User: How does a small helical protein grip a site that mixes exposed hydrophobic side chains, bare backbone and positive charge? The target is a CHRD domain-containing protein from Terriglobia, and the binder is a 64-residue minibinder.

Target: MNKTKWEMACLRFAAALMLGLGVGWFGLPSLAQGGDTYKTRLSALPADAKTRPDLAGTGTVTATLSGTKLTVNGTFEGLKTNAVSAKLQNGIVAGVRGPAFADLTITKAMSGTITGSADLNPQQLQNLKKGGIYVQIYTEKPTDGTLWGWLQH

Starting binder: QDEYYYRRKYRLYRLMYRYETFEKKKGSKAQAKEILKLLEEILAEDPSLAEPYAEIREKLKKAA

Modelled complex:
């Protein structure tokens, strides 16, 4: 995908010249890097015969990167059992799951909200930009995870 | 924006979940061949994915 539209939107910086009349809009070019926005739908993990009865639900997540801090907000609905946890996880590559690195706050019910934040290390930042960071929702059944979504810029 | 990214990525992510299961359970040569075939179809449709998934493709080739 050509990222020019997104980066231009994220960089609505008045990164033009600062004439400093009280200043400030450029003191902003590095400051006007603003938040980068990443989004995903939450969907059920692929099913097998054991998990199919309990895999259900949808949701959305928006994550905003400011410096090294990733701030997550989302909603979910339609679970068959209550949510028990949500995590940011560092995929091996987009679509291949990897280790959790941050806990998120989630409504412990069949629908609700997801919120939280994490400071990303350099590898996680690079992986985020490649689409390799994902949100994993765990529910009472199945226990290996129910919804996932890979954050896309 | 999210919708067309999701549709294009849906097939890839489901295939990568099959790859993850194949790795964890030491899947058969037949499973590796099928996953590889599907991955190569996706890569042919979107060549920009060749580099990110090159290592997985090579692992599947060795296992097939």
């Amino acid at each position: 995908m050509n990222k020019t539209k997104w980066e231009m939107a994220c960089l609505r910086f008045a990164a033009a010249l600062m004439l400093g009349l009280g200043v400030g809009w450029f003191g902003l070019p590095s400051l006007a890097q603003g938040g980068d926005t990443y989004k995903t739908r939450l969907s059920a993990l692929p099913a097998d015969a054991k998990t199919r009865p309990d895999l259900a639900g949808t949701g959305t997540v928006t994550a905003t990167l400011s410096g090294t801090k990733l701030t997550v907000n989302g909603t979910f609905e339609g679970l068959k059992t209550n949510a028990v946890s949500a995590k940011l996880q560092n995929g091996i590559v987009a679509g291949v799951r990897g280790p959790a690195f941050a806990d998120l706050t989630i409504t412990k019910a069949m629908s609700g909200t997801i919120t939280g934040s994490a400071d990303l290390n350099p590898q996680q930042l690079q992986n985020l930009k490649k689409g390799g960071i994902y949100v994993q929702i765990y529910t009472e059944k199945p226990t290996d995870g129910t919804l996932w979504g890979w954050l896309q810029h | 924006q999210d919708e067309y990214y999701y549709r294009r990525k849906y097939r890839l992510y489901r295939l990568m979940y099959r790859y993850e299961t194949f790795e964890k359970k030491k899947g058969s040569k037949a499973q590796a061949k099928e996953i590889l075939k599907l991955l190569e179809e996706i890569l042919a449709e979107d060549p920009s994915l060749a580099e990110p998934y090159a290592e997985i493709r090579e692992k599947l080739k060795k296992a097939a």

Model: It has to cover the greasy parts while giving partners to the polar groups it buries. The target's strands present Arg41, Leu45, Trp148, Trp150 and Gln152, and its loops add Pro46 and the stretch from Val93 to Arg97. The binder meets them mainly with its first helix, plus Tyr53 in a loop. All structures and binding effects described here are computed predictions, not measurements.

User: What happens with tyrosine in place of the binder's Glu3, proline in place of Glu20 and lysine in place of Tyr53?

Model: This design is predicted to be strongly deleterious. Originally, Glu3 and Glu20 form salt bridges with the target's Arg41 and Arg97, while Tyr53 rests on its Val93 and hydrogen-bonds to the Ala94 backbone. No reliable binding mode emerges for the mutant. Proline may disrupt the helix, but the three effects cannot be separated.

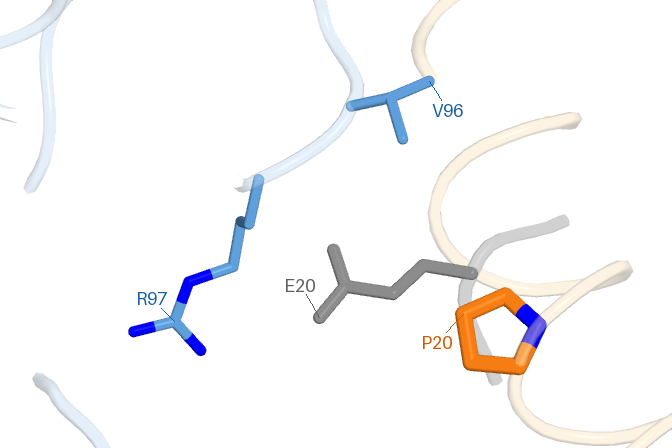
Proline in place of Glu20 near the target's Val96 and Arg97, with the old side chain gray, the new one orange and target residues blue. These views use one predicted model apiece and draw its polar contacts as dashes; the discussion ignores those that don't recur across predictions.

User: And histidine in place of Tyr5, phenylalanine in place of Tyr6 and leucine in place of Tyr53?

Model: It underperforms badly in silico. Tyr5 lies against the target's Trp6, and Tyr6 against its Arg41, with a hydrogen bond to Ser43. All three tyrosine hydroxyls disappear together, and the mutant cannot be placed with confidence, so no single culprit stands out.

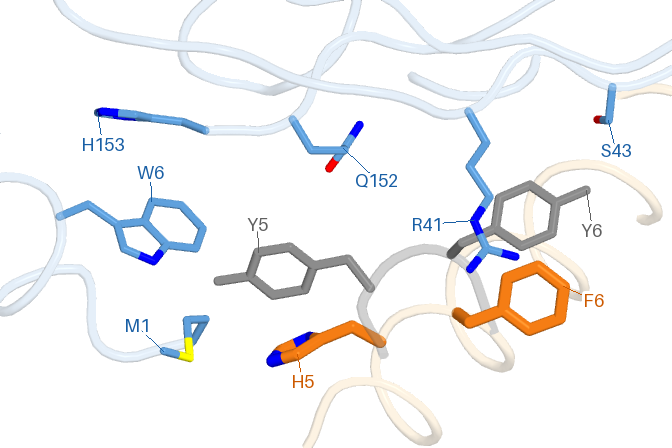
Histidine in place of Tyr5 and phenylalanine in place of Tyr6, overlaid on the earlier pose near the target's Trp6, Arg41 and Ser43.

User: What about histidine in place of Tyr13 alone?

Model: That is predicted to destabilize the complex severely. Tyr13, on the first helix, covers the target's Ala94, Gly95 and Trp150 and hydrogen-bonds to its Gln152. The mutant's pose is uncertain, but the smaller, more polar ring plausibly covers that patch poorly and falls short of the glutamine.

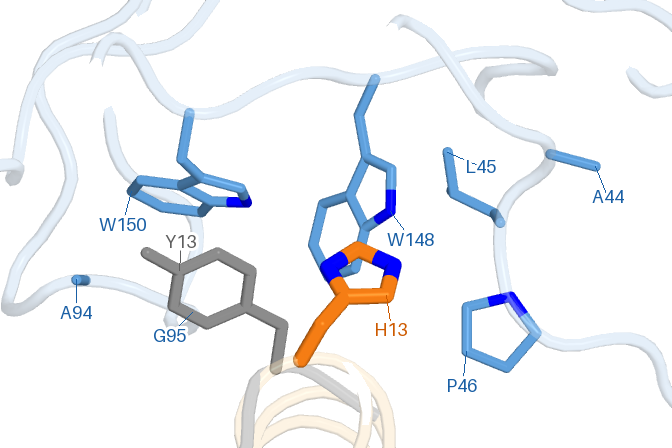
Histidine in place of Tyr13, overlaid on the earlier pose near the target's Ala94, Gly95 and Trp150.

User: How about aspartate in place of Glu3, leucine in place of Tyr4 and lysine in place of Met16?

Model: Expect a much weaker binder, with no dependable pose. Aspartate shortens the acid that reaches the target's Arg41, and Tyr4 has no lasting target contact to lose. Lysine puts a charge where Met16 covers the target's Gly95 and Val96, a plausible cost that this combination does not isolate.

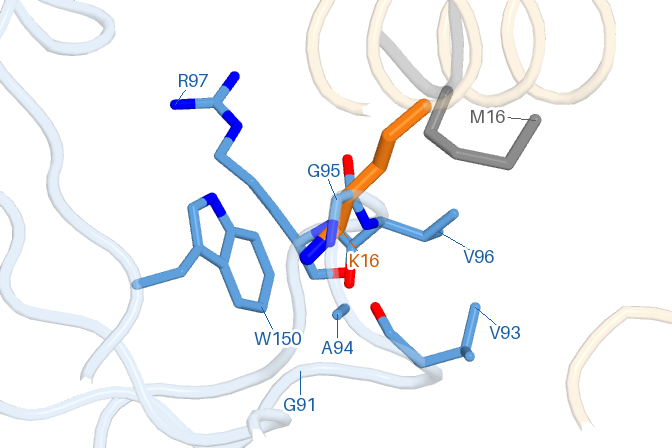
Lysine in place of Met16, overlaid on the earlier pose near the target's Gly95 and Val96.

User: What does glutamine in place of Tyr5 do?

Model: It is predicted to stabilize the complex, making this the best design so far, and Gln5 carries forward. The tyrosine leans on the target's Trp6, whereas glutamine makes no persistent target contact. That aromatic contact appears dispensable, though the contacts do not explain the gain.

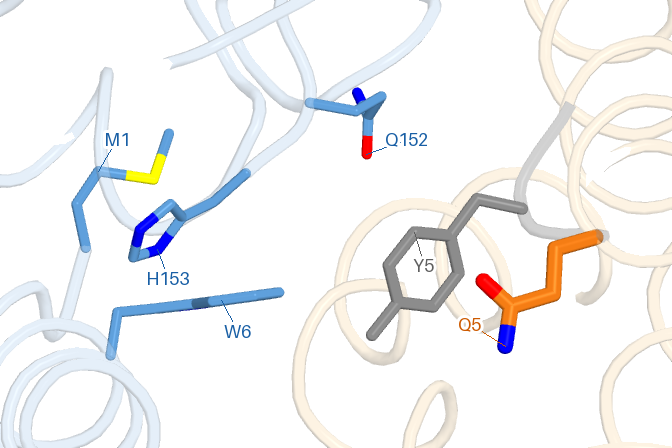
Glutamine in place of Tyr5, with the target's Met1, Trp6 and Gln152.

User: On that background, what about only lysine in place of Met16?

Model: The mutation is predicted to be highly deleterious by itself. Methionine's flexible, nonpolar chain fits against the target's Gly95 and Val96, and with lysine no trustworthy pose is found. Burying a charge against this loop, which has no acid to pair with it, is probably costly.

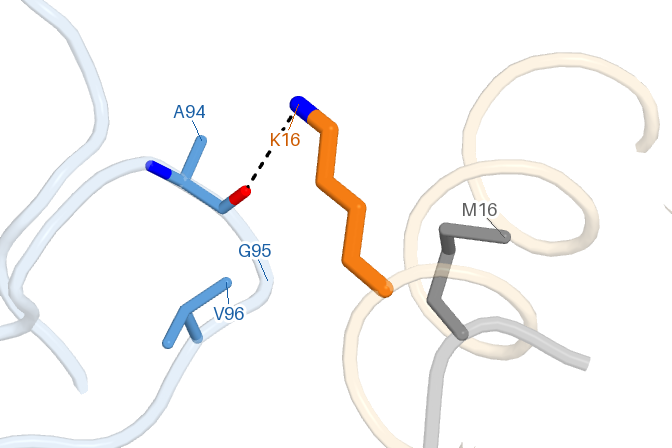
Lysine in place of Met16, with the target's Ala94, Gly95 and Val96.

User: And lysine in place of Tyr13?

Model: This design falls far short in silico. Lysine still lies across the target's Ala94, Gly95 and Trp150, but the hydrogen bond to Gln152 is gone. The binder's Glu3 also loses the target's Arg41, and its Lys9 stops packing against Gln152. A thin charged chain seems a poor substitute for a broad ring.

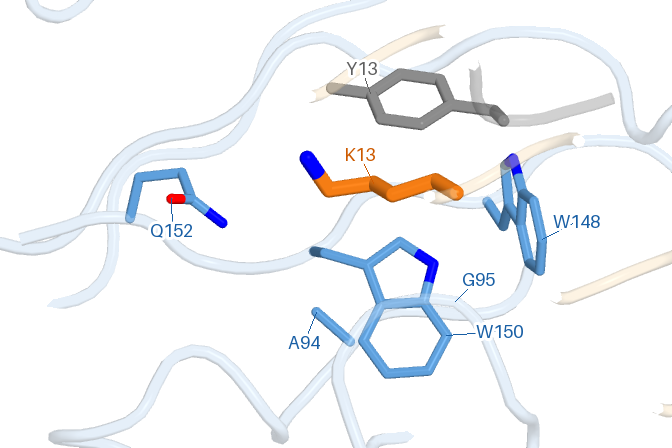
Lysine in place of Tyr13, with the target's Ala94, Gly95, Trp150 and Gln152.

User: How does aspartate in place of Tyr53 fare?

Model: It is expected to be a far weaker binder. Tyrosine covers the target's Val93 and hydrogen-bonds to the Ala94 backbone, while aspartate keeps neither contact. It is probably too short, and it offers no hydrophobic face to the valine.

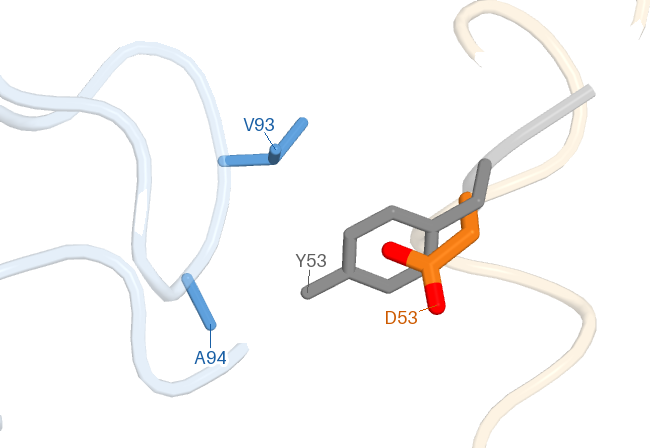
Aspartate in place of Tyr53, with the target's Val93 and Ala94.

User: What about isoleucine in place of Glu20?

Model: The complex is predicted to be greatly destabilized. Glu20 lies along the target's Arg97, pairing with its charge and hydrogen-bonding to its backbone. The mutant has no well-defined pose. A branched hydrocarbon may be unsuited to this polar, positively charged spot.

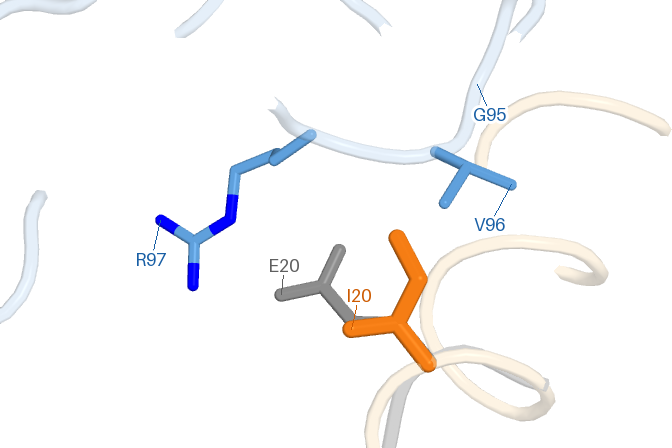
Isoleucine in place of Glu20, overlaid on the earlier pose near the target's Val96 and Arg97.

User: Suppose we combine aspartate in place of Glu3, asparagine in place of Glu20 and phenylalanine in place of Tyr53.

Model: Together they are predicted to be very deleterious, and the binder's placement becomes uncertain. The acid facing the target's Arg41 is shortened, the charge facing its Arg97 is removed, and the hydroxyl that can bond to its Ala94 backbone is lost. Even conservative-looking mutations can take away a lot, though their shares are unknown.

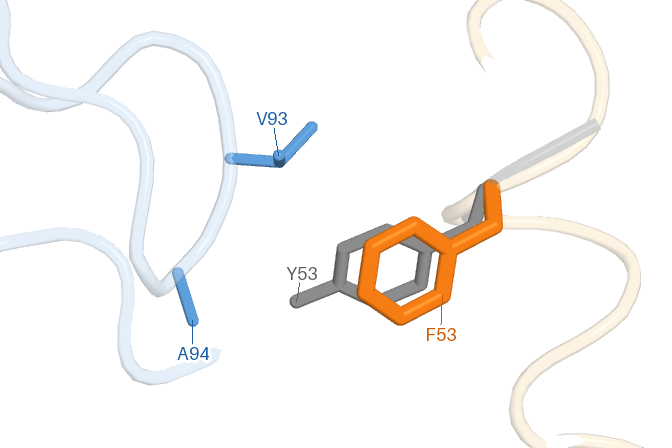
Phenylalanine in place of Tyr53, overlaid on the earlier pose near the target's Val93 and Ala94.

User: What does tryptophan in place of Glu55 bring?

Model: It is predicted to be neutral and is not kept. Glu55, on the binder's fourth helix, makes no sustained target contact. Tryptophan reaches the target's Ile92, but this peripheral packing apparently adds little.

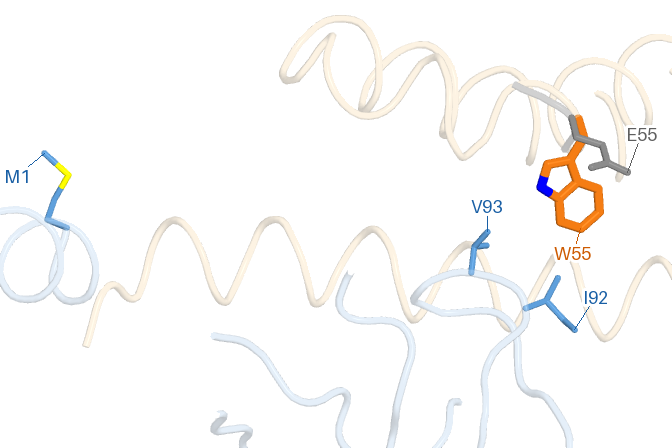
Tryptophan in place of Glu55, with the target's Ile92 and Val93.

User: And lysine in place of Glu55?

Model: In silico it performs about the same as the best design so far, which stays unchanged. Neither side chain holds on to the target, which probably explains why reversing the charge matters so little.

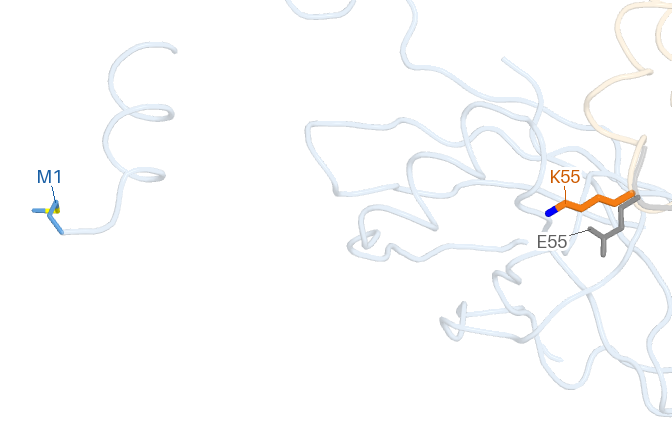
Lysine in place of Glu55, with the target's Met1.

User: What about methionine in place of Arg14, glutamate in place of Met16 and tryptophan in place of Tyr17?

Model: This is expected to be a much weaker binder. Arg14 hydrogen-bonds to the target's Ala44 backbone and lies on its Pro46, while Tyr17 nestles against its Leu45, Pro46 and Trp148. No convincing pose remains. The lost donor, the charge at position 16 and the bulkier ring could each contribute.

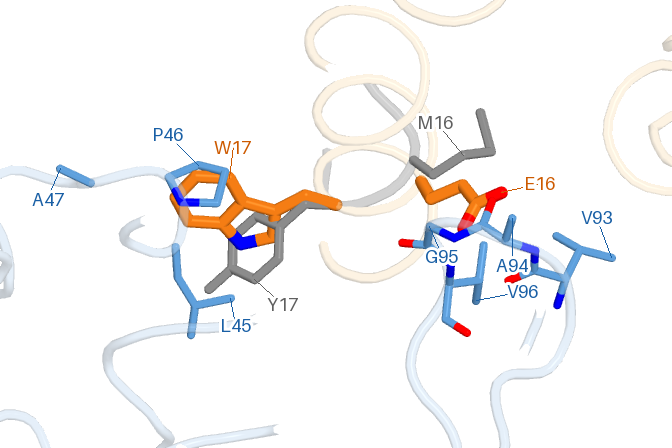
Glutamate in place of Met16 and tryptophan in place of Tyr17, overlaid on the earlier pose near the target's Leu45, Pro46 and Val96.

User: How about aspartate in place of Tyr6, glutamate in place of Tyr10 and aspartate in place of Tyr17?

Model: The design underperforms by a wide margin in silico. The binder shifts: Asp6 forms a salt bridge with the target's Arg41, but Glu3 loses its own. Glu10 gives up tyrosine's faint touch on the target's Ser43, and Asp17 keeps its Pro46 but not Leu45 or Trp148. The binder's Lys9 releases the target's Gln152, while Glu20 gains Val96. A new ion pair seemingly cannot repay these losses.

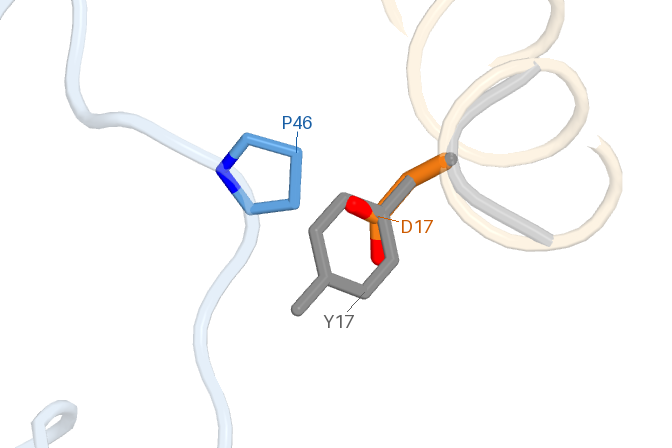
Aspartate in place of Tyr17 near the target's Pro46, with the old binder overlaid on the new pose.

User: And isoleucine in place of Tyr17, phenylalanine in place of Tyr19 and phenylalanine in place of Tyr53?

Model: These mutations are predicted to destabilize the complex. The binder docks differently, with Ile17 against the target's Arg97 and Asp144, away from the patch around Leu45. Phe53 moves to the target's Ile92, and Phe19 loses tyrosine's glancing contact with its Val96. Hydrophobicity alone does not seem to preserve the original fit.

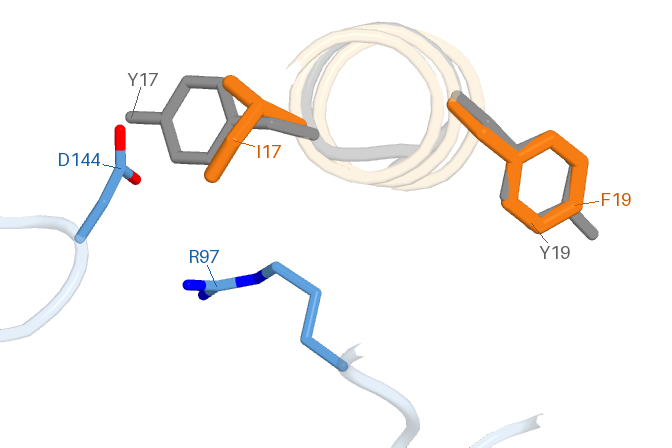
Isoleucine in place of Tyr17 and phenylalanine in place of Tyr19, with the target's Arg97 and Asp144 and the old binder overlaid on the new pose.

User: What about aspartate in place of Tyr6, arginine in place of Tyr10 and glutamine in place of Met16?

Model: The set is predicted to be sharply deleterious, leaving no credible pose. It removes the rings beside the target's Arg41 and Ser43 and puts an amide where methionine covers its Gly95 and Val96. That fits a nonpolar preference at position 16 without proving it.

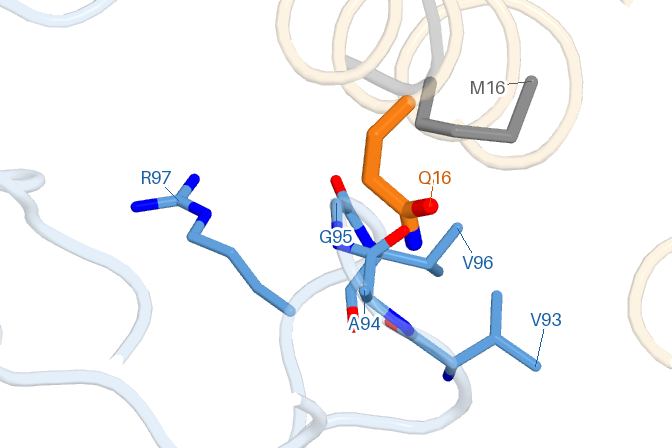
Glutamine in place of Met16, overlaid on the earlier pose near the target's Gly95 and Val96.

User: What happens with phenylalanine in place of Tyr13, lysine in place of Arg14 and histidine in place of Ile56?

Model: A considerably weaker binder is expected. Phe13 keeps the packing and adds the target's Trp148, but cannot hydrogen-bond to its Gln152. Lys14 keeps the target's Pro46 but loses the Ala44 backbone. His56 rests on its Val93, which isoleucine only grazes. Elsewhere, Tyr6 and Tyr10 gain hydrogen bonds to the target's Ser43 and Ala44, and Glu20 stops packing along Arg97. The lost hydrogen bonds may matter, but none is tested alone.

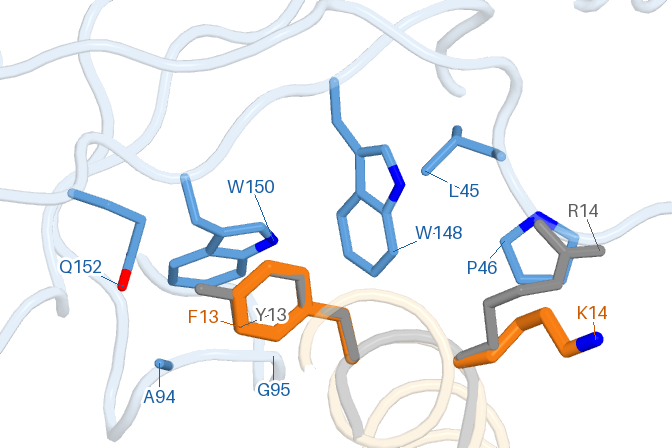
Phenylalanine in place of Tyr13 and lysine in place of Arg14, with the target's Pro46, Trp148, Trp150 and Gln152.

User: How does methionine in place of Tyr53 do?

Model: It is predicted to destabilize the complex markedly, with no secure pose. Methionine could offer the target's Val93 a greasy surface, but has no hydroxyl for the Ala94 backbone. Taken with the aspartate result, this suggests that tyrosine's ring and hydroxyl work together.

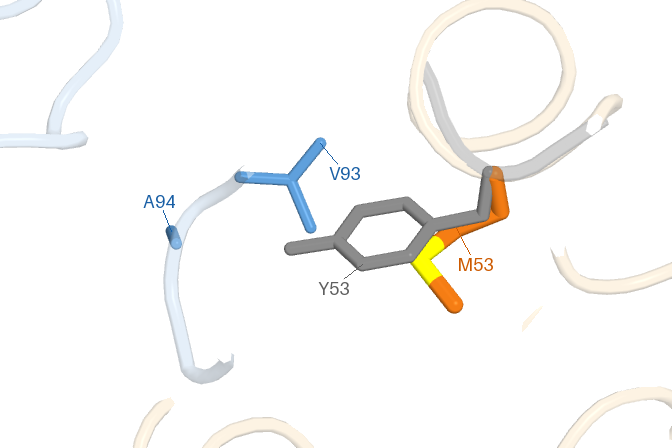
Methionine in place of Tyr53, overlaid on the earlier pose near the target's Val93 and Ala94.

User: And methionine in place of Tyr6, tryptophan in place of Tyr13 and aspartate in place of Glu20?

Model: This design outperforms the best design so far in silico, and all three mutations are kept. Trp13 covers the target's Ala94, Gly95 and Trp150 and packs against Gln152 without tyrosine's hydrogen bond. Met6 leaves the target's Arg41, only brushing Gln152, and Tyr10 takes over that packing. Asp20 trades the target's Arg97 for Val96. The Glu3 salt bridge and Lys9's packing on Gln152 also go. The broader ring may drive the gain, but no design isolates it.

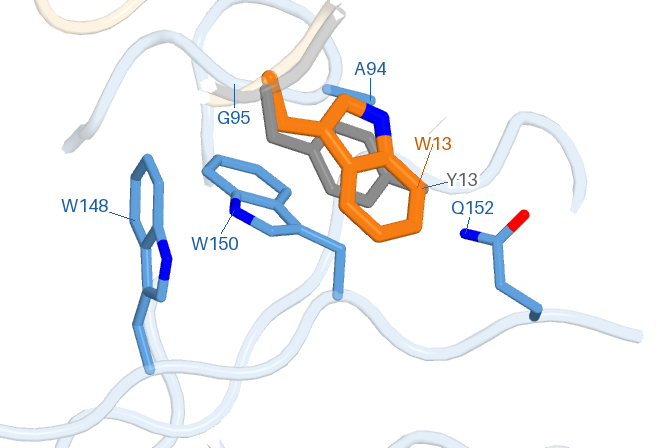
Tryptophan in place of Tyr13, with the target's Ala94, Gly95, Trp150 and Gln152.

User: Which design is best overall?

Model: That one, carrying Gln5, Met6, Trp13 and Asp20. It is expected to be a far stronger binder than the start, and its interface is modelled with confidence.

Final binder: QDEYQMRRKYRLWRLMYRYDTFEKKKGSKAQAKEILKLLEEILAEDPSLAEPYAEIREKLKKAA

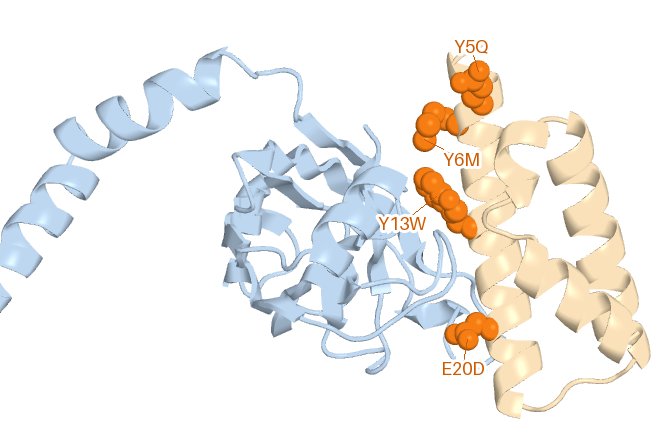
The final complex, with the target pale blue, the binder pale orange and side chains that differ from the start as orange spheres.

User: So what does this target want from a binder?

Model: The predictions favor a large aromatic at binder position 13, tryptophan or tyrosine, spanning the target's Ala94, Gly95, Trp150 and Gln152. They favor Met16 over the target's Gly95 and Val96, and Tyr53 on its Val93 and Ala94 backbone. Tyr17 and Arg14 hold the region around the target's Pro46, though they are only mutated in combinations. At the edge, Lys9 and Tyr10 hydrogen-bond to the target's Gln152 and Arg41.

Position 20 does best with an acid, yet neither original salt bridge survives in the final model. Glutamine is preferred to tyrosine at position 5, and position 55 is tolerant. The predictions argue against histidine or lysine at 13, lysine at 16, isoleucine at 20, and giving up the tyrosine at 53.